The target is Acb1, an anti-CBASS protein from an unclassified tailed phage (Caudoviricetes), which counters bacterial immunity by degrading cyclic nucleotide signals. The site spans several strands, a short helical stretch and nearby loops, including the N-terminus.

Target sequence: MSKFTAALLSEDDCISGHITLCFCDAEKAGKFSTFAGKGVAHIVDVQYWERVDLTVLIVDCKLANERYEYYKSLGYTYDYEFIPHISLGKGDLTKENQHLKGDRIVVGSEYARIY

Starting binder, a 77-residue minibinder: QQEPALSKAELDLLLQAMYDLNPPYLERNGPGAFERLAADDPELARLMQMVRDGTITPAQFDEFEEAMDEAIRRAEQ

In silico complex, binder last:
Amino acid sequence: MSKFTAALLSEDDCISGHITLCFCDAEKAGKFSTFAGKGVAHIVDVQYWERVDLTVLIVDCKLANERYEYYKSLGYTYDYEFIPHISLGKGDLTKENQHLKGDRIVVGSEYARIY
Amino acid sequence: QQEPALSKAELDLLLQAMYDLNPPYLERNGPGAFERLAADDPELARLMQMVRDGTITPAQFDEFEEAMDEAIRRAEQ
């Protein structure tokens, strides 16, 4: 099944990854515009999500919230709560990454793609 | 302890992670590449249908990932 996704890339030297803004069936993809600007993501927590076996950085990011609402206003529906985050990878990596809590990183280079 | 099906949020996270692990295959073969692998792979097709139906459990998603990885490896040999 093909999926449409849009995301903000981390531009940090040490943290690679992205903040997903939408992820929906590609058949629902319509018109959109990506934003070329940058924002700051504040890392507020480091969590292990056991059911999916992922360690994530929970972020507070005004740009991500604004871009999520943009895609939502176009009908790229999100049937669950938007929790902006950056996935670090599979497994419980929380002990190794607790020092990231409180850090800020630059995000931007918004991209959209179909898988 | 019964293992419930993945929620929509959980499934989306796992699909995103799987697509991030296989970007070269997706880039070379384009949208729908995983579906085309399933065309001749009944085990992968059954697991993929559970993904579409939203009935797949975490353990079954592990099986799906393994089946997909093997199918990709075969296709790229």

All structures and binding effects here are computed, so however plausible, they remain predictions.

The binder's first helix makes most of the contacts. Its Asp12 hydrogen-bonds to target Tyr80, Leu13 rests against target Trp49 and His85, and Tyr19 lies among target Lys3, Phe23 and Tyr115. Binder Glu10 and Glu65 form salt bridges with target Arg51 and Lys90, respectively. Mutations are always in the binder, and each mutant is compared with the current lead, initially the starting design.

## Mutant 1

Ala5→Gly/Tyr19→Met/Arg52→Met is predicted to be damaging. Met19 still touches target Phe23 and Tyr115, but gives up the tyrosine's contact with Lys3 and its hydrogen bond to the Met1 backbone. Binder Met52 gains contact with target Met1, while binder Pro4 and Pro58 lose hold of target Arg51. Gly5 keeps its backbone hydrogen bond, though its flexibility may loosen that loop.

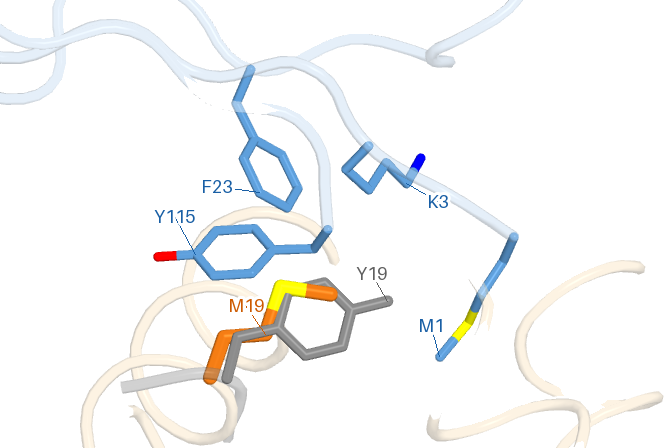
Tyr19→Met near target Met1, Lys3, Phe23 and Tyr115, with the old side chain gray, the new one orange and target residues blue. In every panel, a dashed line is a polar contact in that particular model; the text goes by what most predictions agree on, which may be fewer bonds.

## Mutant 2

Glu10→Asp/Tyr19→Phe is expected to reduce affinity. Phe19 keeps the ring contacts but has no hydroxyl for the target's Met1 backbone. Asp10 preserves the salt bridge to target Arg51, yet binder Pro4, Ala5 and Pro58 all lose that arginine. Perhaps the shorter acid draws it away from them.

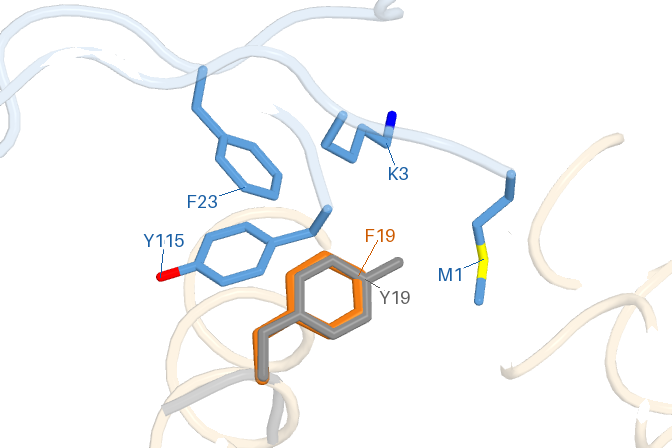
Tyr19→Phe with target Met1, Lys3, Phe23 and Tyr115.

## Mutant 3

Lys8→Phe/Glu10→Asn is predicted to be severely damaging. The complex cannot be modelled with confidence, so the new contacts are unknown. In the current lead, Lys8 leans on target Tyr80 and Glu10 pairs with target Arg51. A neutral asparagine cannot make that salt bridge, which may be part of the cost.

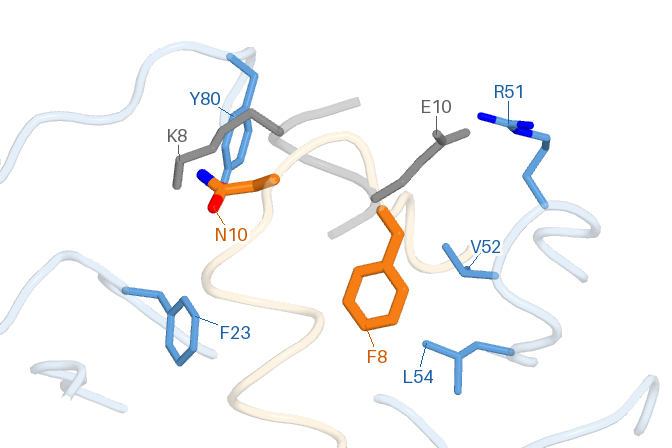
Lys8→Phe/Glu10→Asn laid onto the earlier design's pose, with target Phe23, Arg51, Val52, Leu54 and Tyr80.

## Mutant 4

Ala9→Phe/Ala17→Glu/Glu27→Met is expected to enhance affinity, and becomes the current lead. Where Ala9 reached only target Tyr80, the phenyl ring also meets Trp49. Glu17 turns a glancing contact with target Leu54 into a firm one and hydrogen-bonds to Ser87. Position 27 has no lasting contact either way. The two enlarged side chains plausibly fill space left by the alanines, though their contributions cannot be separated.

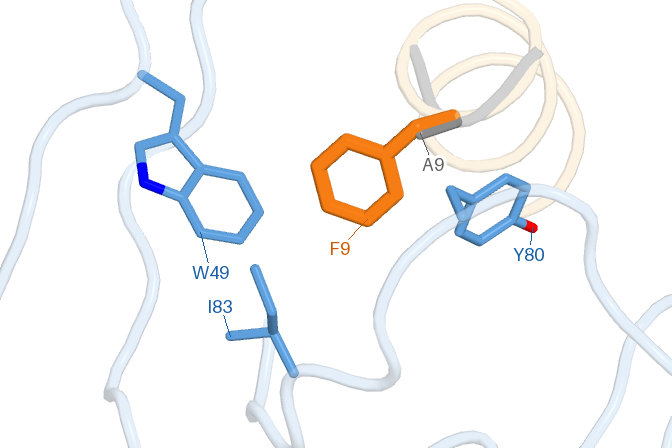
Ala9→Phe with target Trp49, Tyr80 and Ile83.

## Mutant 5

Gln16→Asp/Tyr19→His/Ile72→Val is predicted to be tolerated, and the current lead stays. Asp16 keeps the hydrogen bond to target Thr20 and adds one to His18, while His19 retains only target Tyr115. Binder Asp20 loses its hydrogen bonds to target His18 and Tyr115, so gains and losses may cancel. Position 72, in the fourth helix, is off the interface.

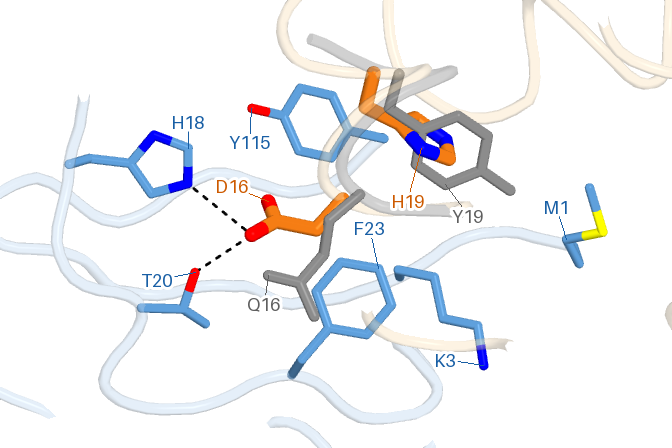
Gln16→Asp/Tyr19→His with target Met1, Lys3, His18, Thr20, Phe23 and Tyr115.

## Mutant 6

For Phe9→Arg/Asp20→Tyr/Gly32→Val, the prediction is reduced affinity. Arg9 trades target Trp49 for Ile83 and a hydrogen bond to the Glu81 backbone. Tyr20 only grazes target Tyr115, forfeiting the aspartate's hydrogen bonds there and to His18. Val32 loses the glycine's backbone bond to target Ser2, and binder Glu35 lets go of target Met1. A branched residue may fit this binder loop poorly.

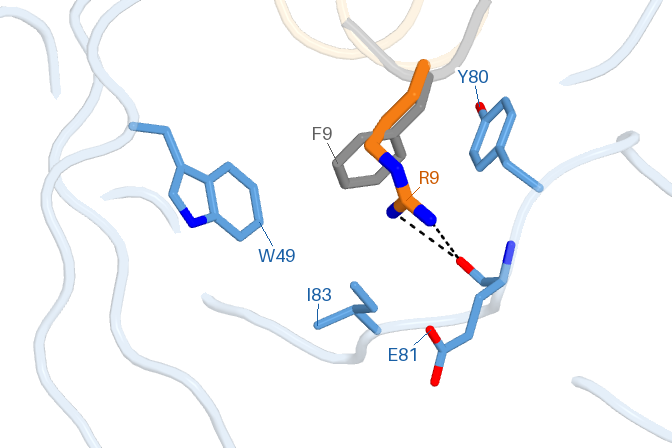
Phe9→Arg with target Trp49, Tyr80, Glu81 and Ile83.

## Mutant 7

Lys8→Arg/Phe9→Ile/Gln16→Lys is predicted to be damaging. Arg8, like the lysine, holds a positive charge near target Lys3, and Ile9 falls short of target Trp49. Lys16 exchanges the hydrogen bond to target Thr20 for others to His18 and Tyr111. New hydrogen bonds need not pay for themselves, particularly if a charged group must shed water to make them.

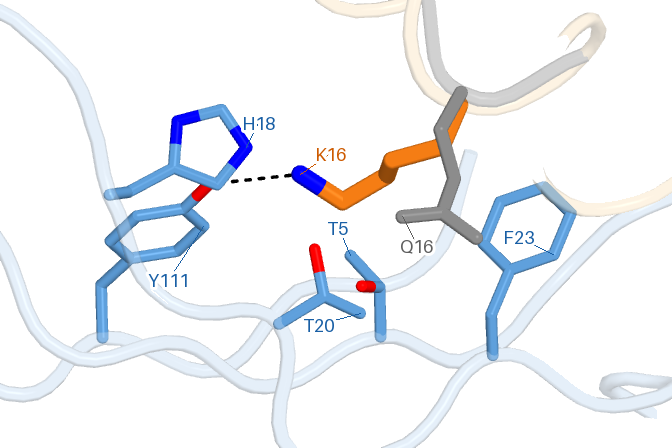
Gln16→Lys with target Thr5, His18, Thr20, Phe23 and Tyr111.

## Mutant 8

Affinity is expected to fall with Gln16→Gly/Tyr19→Trp/Met48→Ser. Gly16 has no side chain to offer target Thr20, hardly reaches Phe23 and probably weakens the helix. Trp19 keeps the tyrosine's neighbours but not its hydrogen bond. In the third helix, Ser48 no longer covers target Met1.

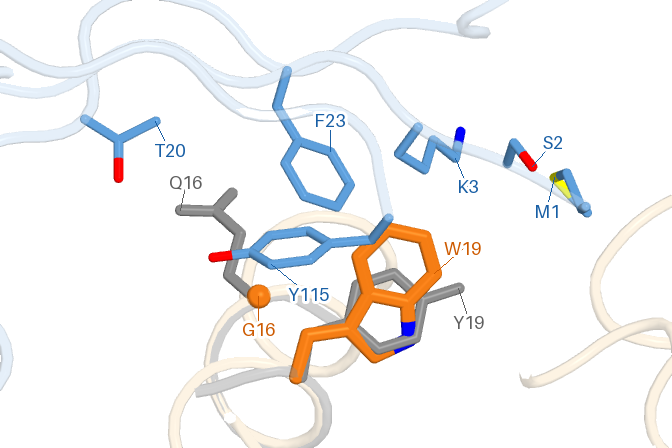
Tyr19→Trp/Gln16→Gly with target Met1, Ser2, Lys3, Thr20, Phe23 and Tyr115.

## Mutant 9

Phe9→Pro/Asp12→Glu/Pro31→Val is expected to reduce affinity sharply. Pro9 loses target Trp49, and binder Lys8 swings from target Tyr80 to Asp79. However, Glu12 retains its contacts with target Phe23 and Tyr80, and Val31 still touches target Ile114. These modest changes hardly explain so large a drop. Proline, lacking a backbone NH, may disturb the main binding helix.

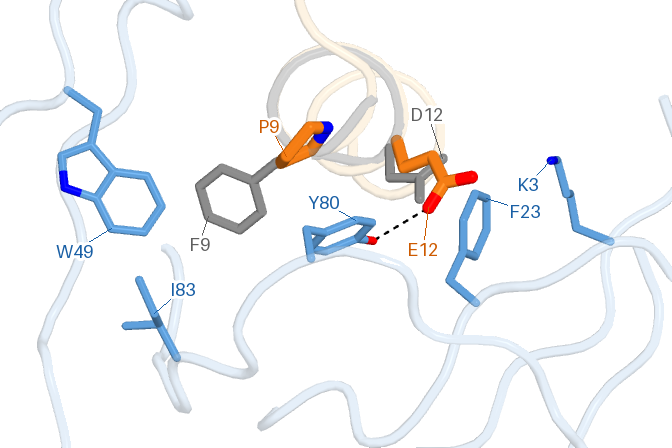
Asp12→Glu/Phe9→Pro with target Lys3, Phe23, Trp49, Tyr80 and Ile83.

## Mutant 10

The combination Leu14→His/Tyr19→Phe/Glu35→Asp is predicted to be damaging. His14 puts a polar ring against target Val52, probably a poorer match than leucine. Phe19 lacks the hydrogen bond to target Met1, and Asp35 keeps its bond to Met1 but loses Ser2. Binder Glu17 and Asp20 also lose hydrogen bonds, to target Ser87 and Tyr115 respectively, so the cause could lie in several places.

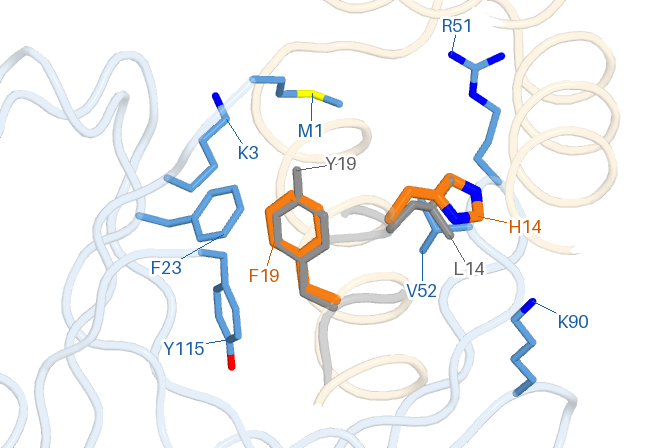
Tyr19→Phe/Leu14→His with target Met1, Lys3, Phe23, Arg51, Val52, Lys90 and Tyr115.

## Mutant 11

Asp12→Met/Glu65→Asp is expected to reduce affinity. Met12 still sits against target Phe23 and Tyr80 but loses the hydrogen bond to the tyrosine. The shorter Asp65 no longer reaches target Lys90. Binder Phe9 picks up target Ile83 and His85, and Lys8 pairs with target Asp79, apparently without making up the difference.

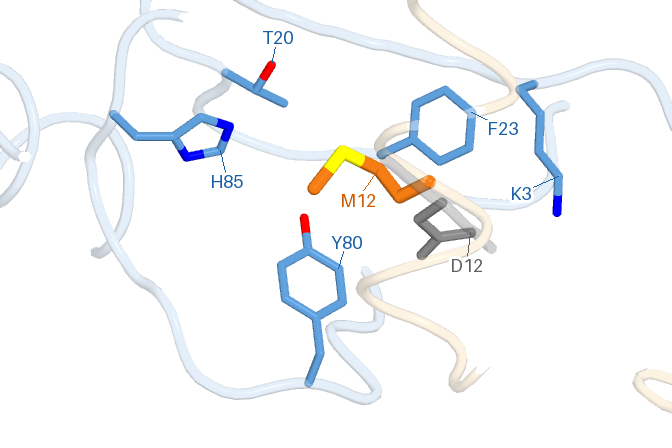
Asp12→Met with target Lys3, Thr20, Phe23, Tyr80 and His85.

## Mutant 12

Asp12→Asn/Leu26→Gln/Phe64→Met is predicted to be damaging. Asn12 still hydrogen-bonds to target Tyr80, but no longer nestles against it. Gln26 adds a bond to the backbone of target Tyr115, and Met64 gives up a marginal contact with target Met1. The contacts explain little here. Position 12 may need its negative charge, with target Lys3 nearby, or removing Phe64 may unsettle the binder's fold.

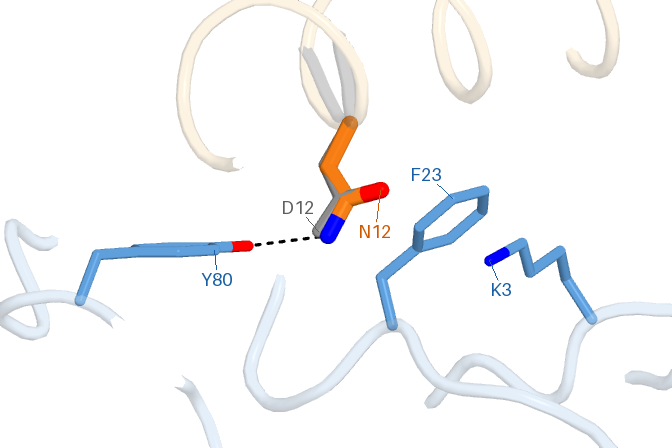
Asp12→Asn with target Lys3, Phe23 and Tyr80.

## Mutant 13

Tyr19→His/Pro23→Glu is predicted to be advantageous and becomes the current lead. Binder Pro23 made no lasting contact, whereas Glu23 forms a salt bridge with target Arg113 and may also regularize the helix. His19 keeps only target Tyr115, but binder Leu15 and Phe64 now close on target Met1. Since His19 also appears in mutant 5 without a net gain, Glu23 is the likelier source, though it is not tested alone.

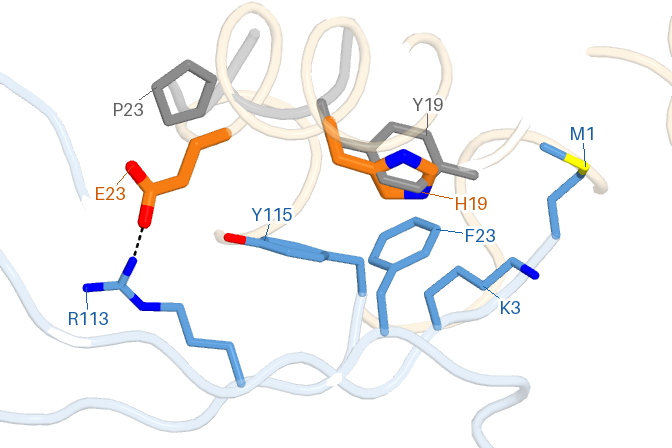
Tyr19→His/Pro23→Glu with target Met1, Lys3, Phe23, Arg113 and Tyr115.

## Mutant 14

Lower affinity is expected for Leu6→Trp/Phe9→Met. Locally both look reasonable: Trp6 lies against target Arg51, which the leucine only brushed, and Met9 adds target Ile83 to Trp49 and Tyr80. But binder Ala5, Leu13 and Glu17 lose their contacts with target Arg51, His85 and Ser87, respectively. That pattern suggests a small shift in how the helix sits.

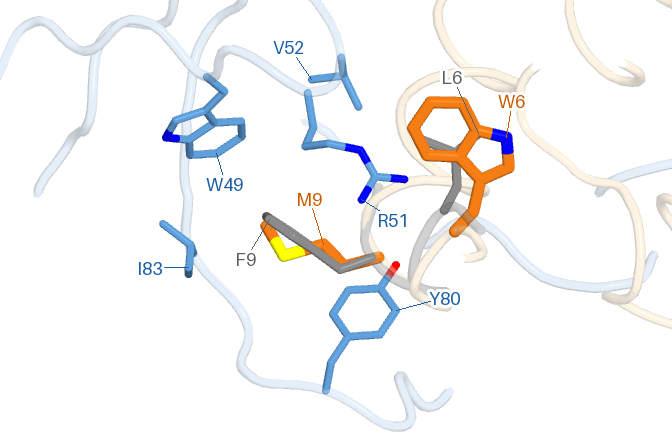
Phe9→Met/Leu6→Trp with target Trp49, Arg51, Val52, Tyr80 and Ile83.

## Mutant 15

Ala5→Pro/Glu65→Asp is predicted to be tolerated, leaving the current lead in place. Pro5, in the opening loop, keeps the backbone hydrogen bond to target Arg51. Asp65 again loses target Lys90, so that salt bridge looks dispensable. This also points to Asp12→Met as the likelier problem in mutant 11.

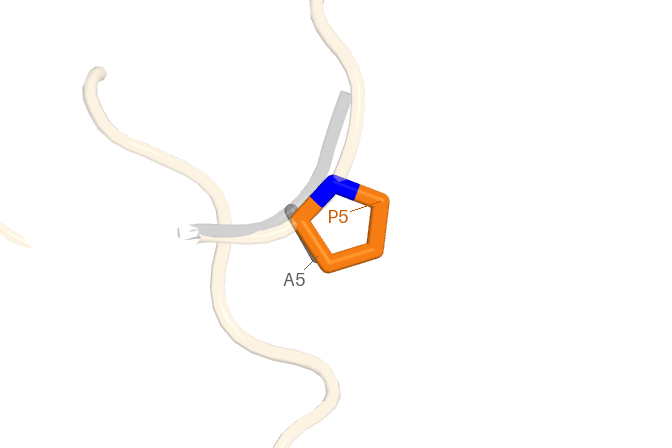
Ala5→Pro, with no target residue close enough to be drawn.

## Mutant 16

Gln16→Asp/Glu35→Asp/Asp62→Arg is expected to enhance affinity, and is carried forward as the current lead. Asp16 keeps target Thr20 and Phe23 and gains a hydrogen bond to His18, while binder Asp20 now merely touches that histidine. Asp35 retains only its bond to the target's Met1 backbone, and Arg62 makes no lasting contact. A short carboxylate seems well suited to the target's histidine and threonine, but Asp16 brought no net gain in mutant 5, so context may matter.

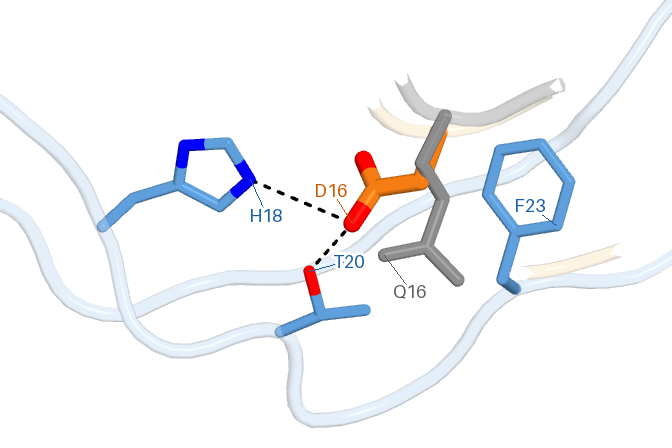
Gln16→Asp with target His18, Thr20 and Phe23.

## Mutant 17

With Phe9→Asp/His19→Tyr/Met27→Arg, affinity is expected to stay about the same, and the current lead is kept. Asp9 touches target Tyr80 but not Trp49, Arg27 makes no lasting contact, and binder Glu23 loses target Arg113. Tyr19 recovers target Lys3 and the hydrogen bond to Met1, which may compensate. Neither the ring at position 9 nor the Arg113 salt bridge appears indispensable.

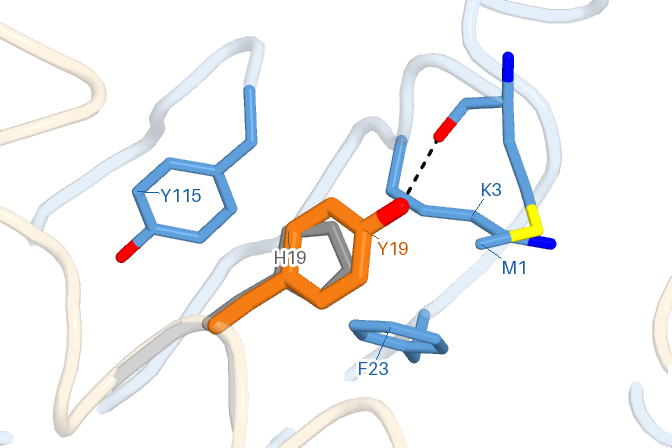
His19→Tyr with target Met1, Lys3, Phe23 and Tyr115.

## Mutant 18

Pro31→Phe/Asp35→Met is predicted to be damaging. Phe31 keeps target Ile114 and adds Ser2, while Met35 replaces the hydrogen bond to target Met1 with nonpolar contact. The extra bulk may not repay the loss of a polar partner for the target's N-terminus, or of the proline's rigidity in the loop.

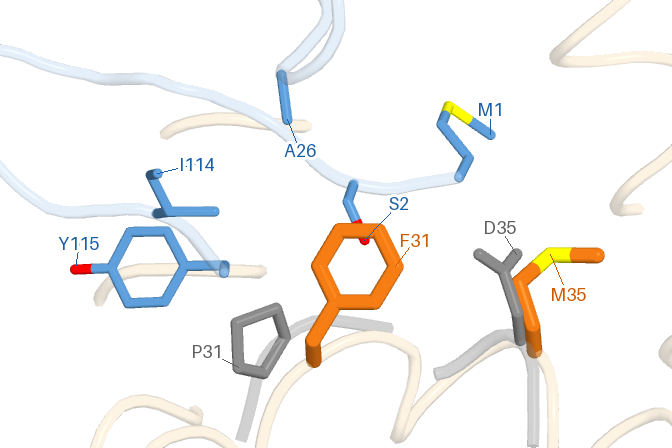
Pro31→Phe/Asp35→Met with target Met1, Ser2, Ala26, Ile114 and Tyr115.

## Mutant 19

Asp12→Tyr/Asp35→Pro is predicted to be severely damaging. Both residues keep touching the target, but Tyr12 loses the hydrogen bond to target Tyr80 and Pro35 the one to the Met1 backbone. Removing both acids, fitting a large ring at position 12 and putting proline in the second helix could all contribute.

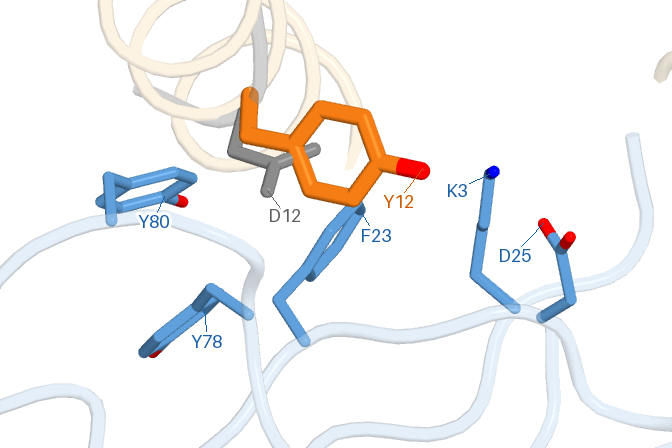
Asp12→Tyr with target Lys3, Phe23, Asp25, Tyr78 and Tyr80.

## What the target wants

The best design is mutant 16, which includes the mutations from mutants 4 and 13 and is predicted to bind far better than the start, with a confidently modelled interface.

Final sequence: QQEPALSKFELDLLLDEMHDLNEPYLMRNGPGAFDRLAADDPELARLMQMVRDGTITPAQFREFEEAMDEAIRRAEQ

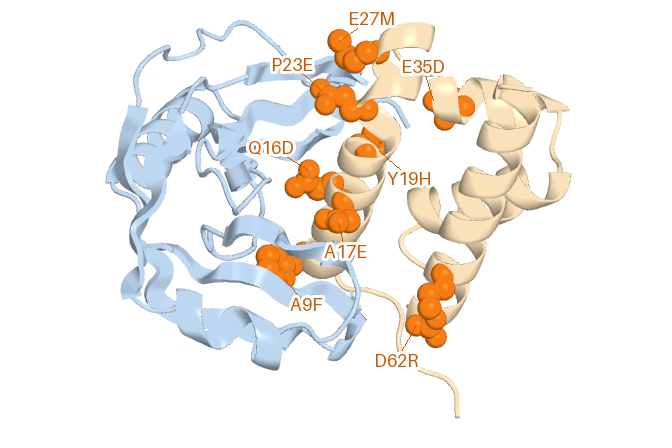
The whole final complex, with the target pale blue, the binder pale orange and side chains that differ from the start as orange spheres.

The predictions favor a first helix that combines well-placed acids with nonpolar contacts, although mutations always came in groups and individual roles are inferred. Binder Asp12, against target Phe23 and Tyr80, has the most consistent support: every mutant replacing it fares worse, even with Glu or Asn. The favored acids also include binder Glu10 for target Arg51, Asp16 for target His18 and Thr20, Glu17 for target Ser87, and Glu23 for target Arg113. In the second helix, an acid at position 35 suits the target's N-terminal backbone.

Among the nonpolar contacts, binder Leu13 meets target Trp49 and His85, Leu14 meets target Val52, and Leu15, Met48, Val51 and Phe64 gather around target Met1. Binder Phe9 fits against target Trp49 and Tyr80, though Asp is tolerated there in one combination. Position 19, beside target Tyr115, does best with His or Tyr, while the bridge from binder Glu65 to target Lys90 seems optional.

The predictions disfavor proline at helical positions 9 and 35, Gly or Lys at 16, replacing the loop residues Pro31 and Gly32, and trading interface acids for hydrophobic bulk.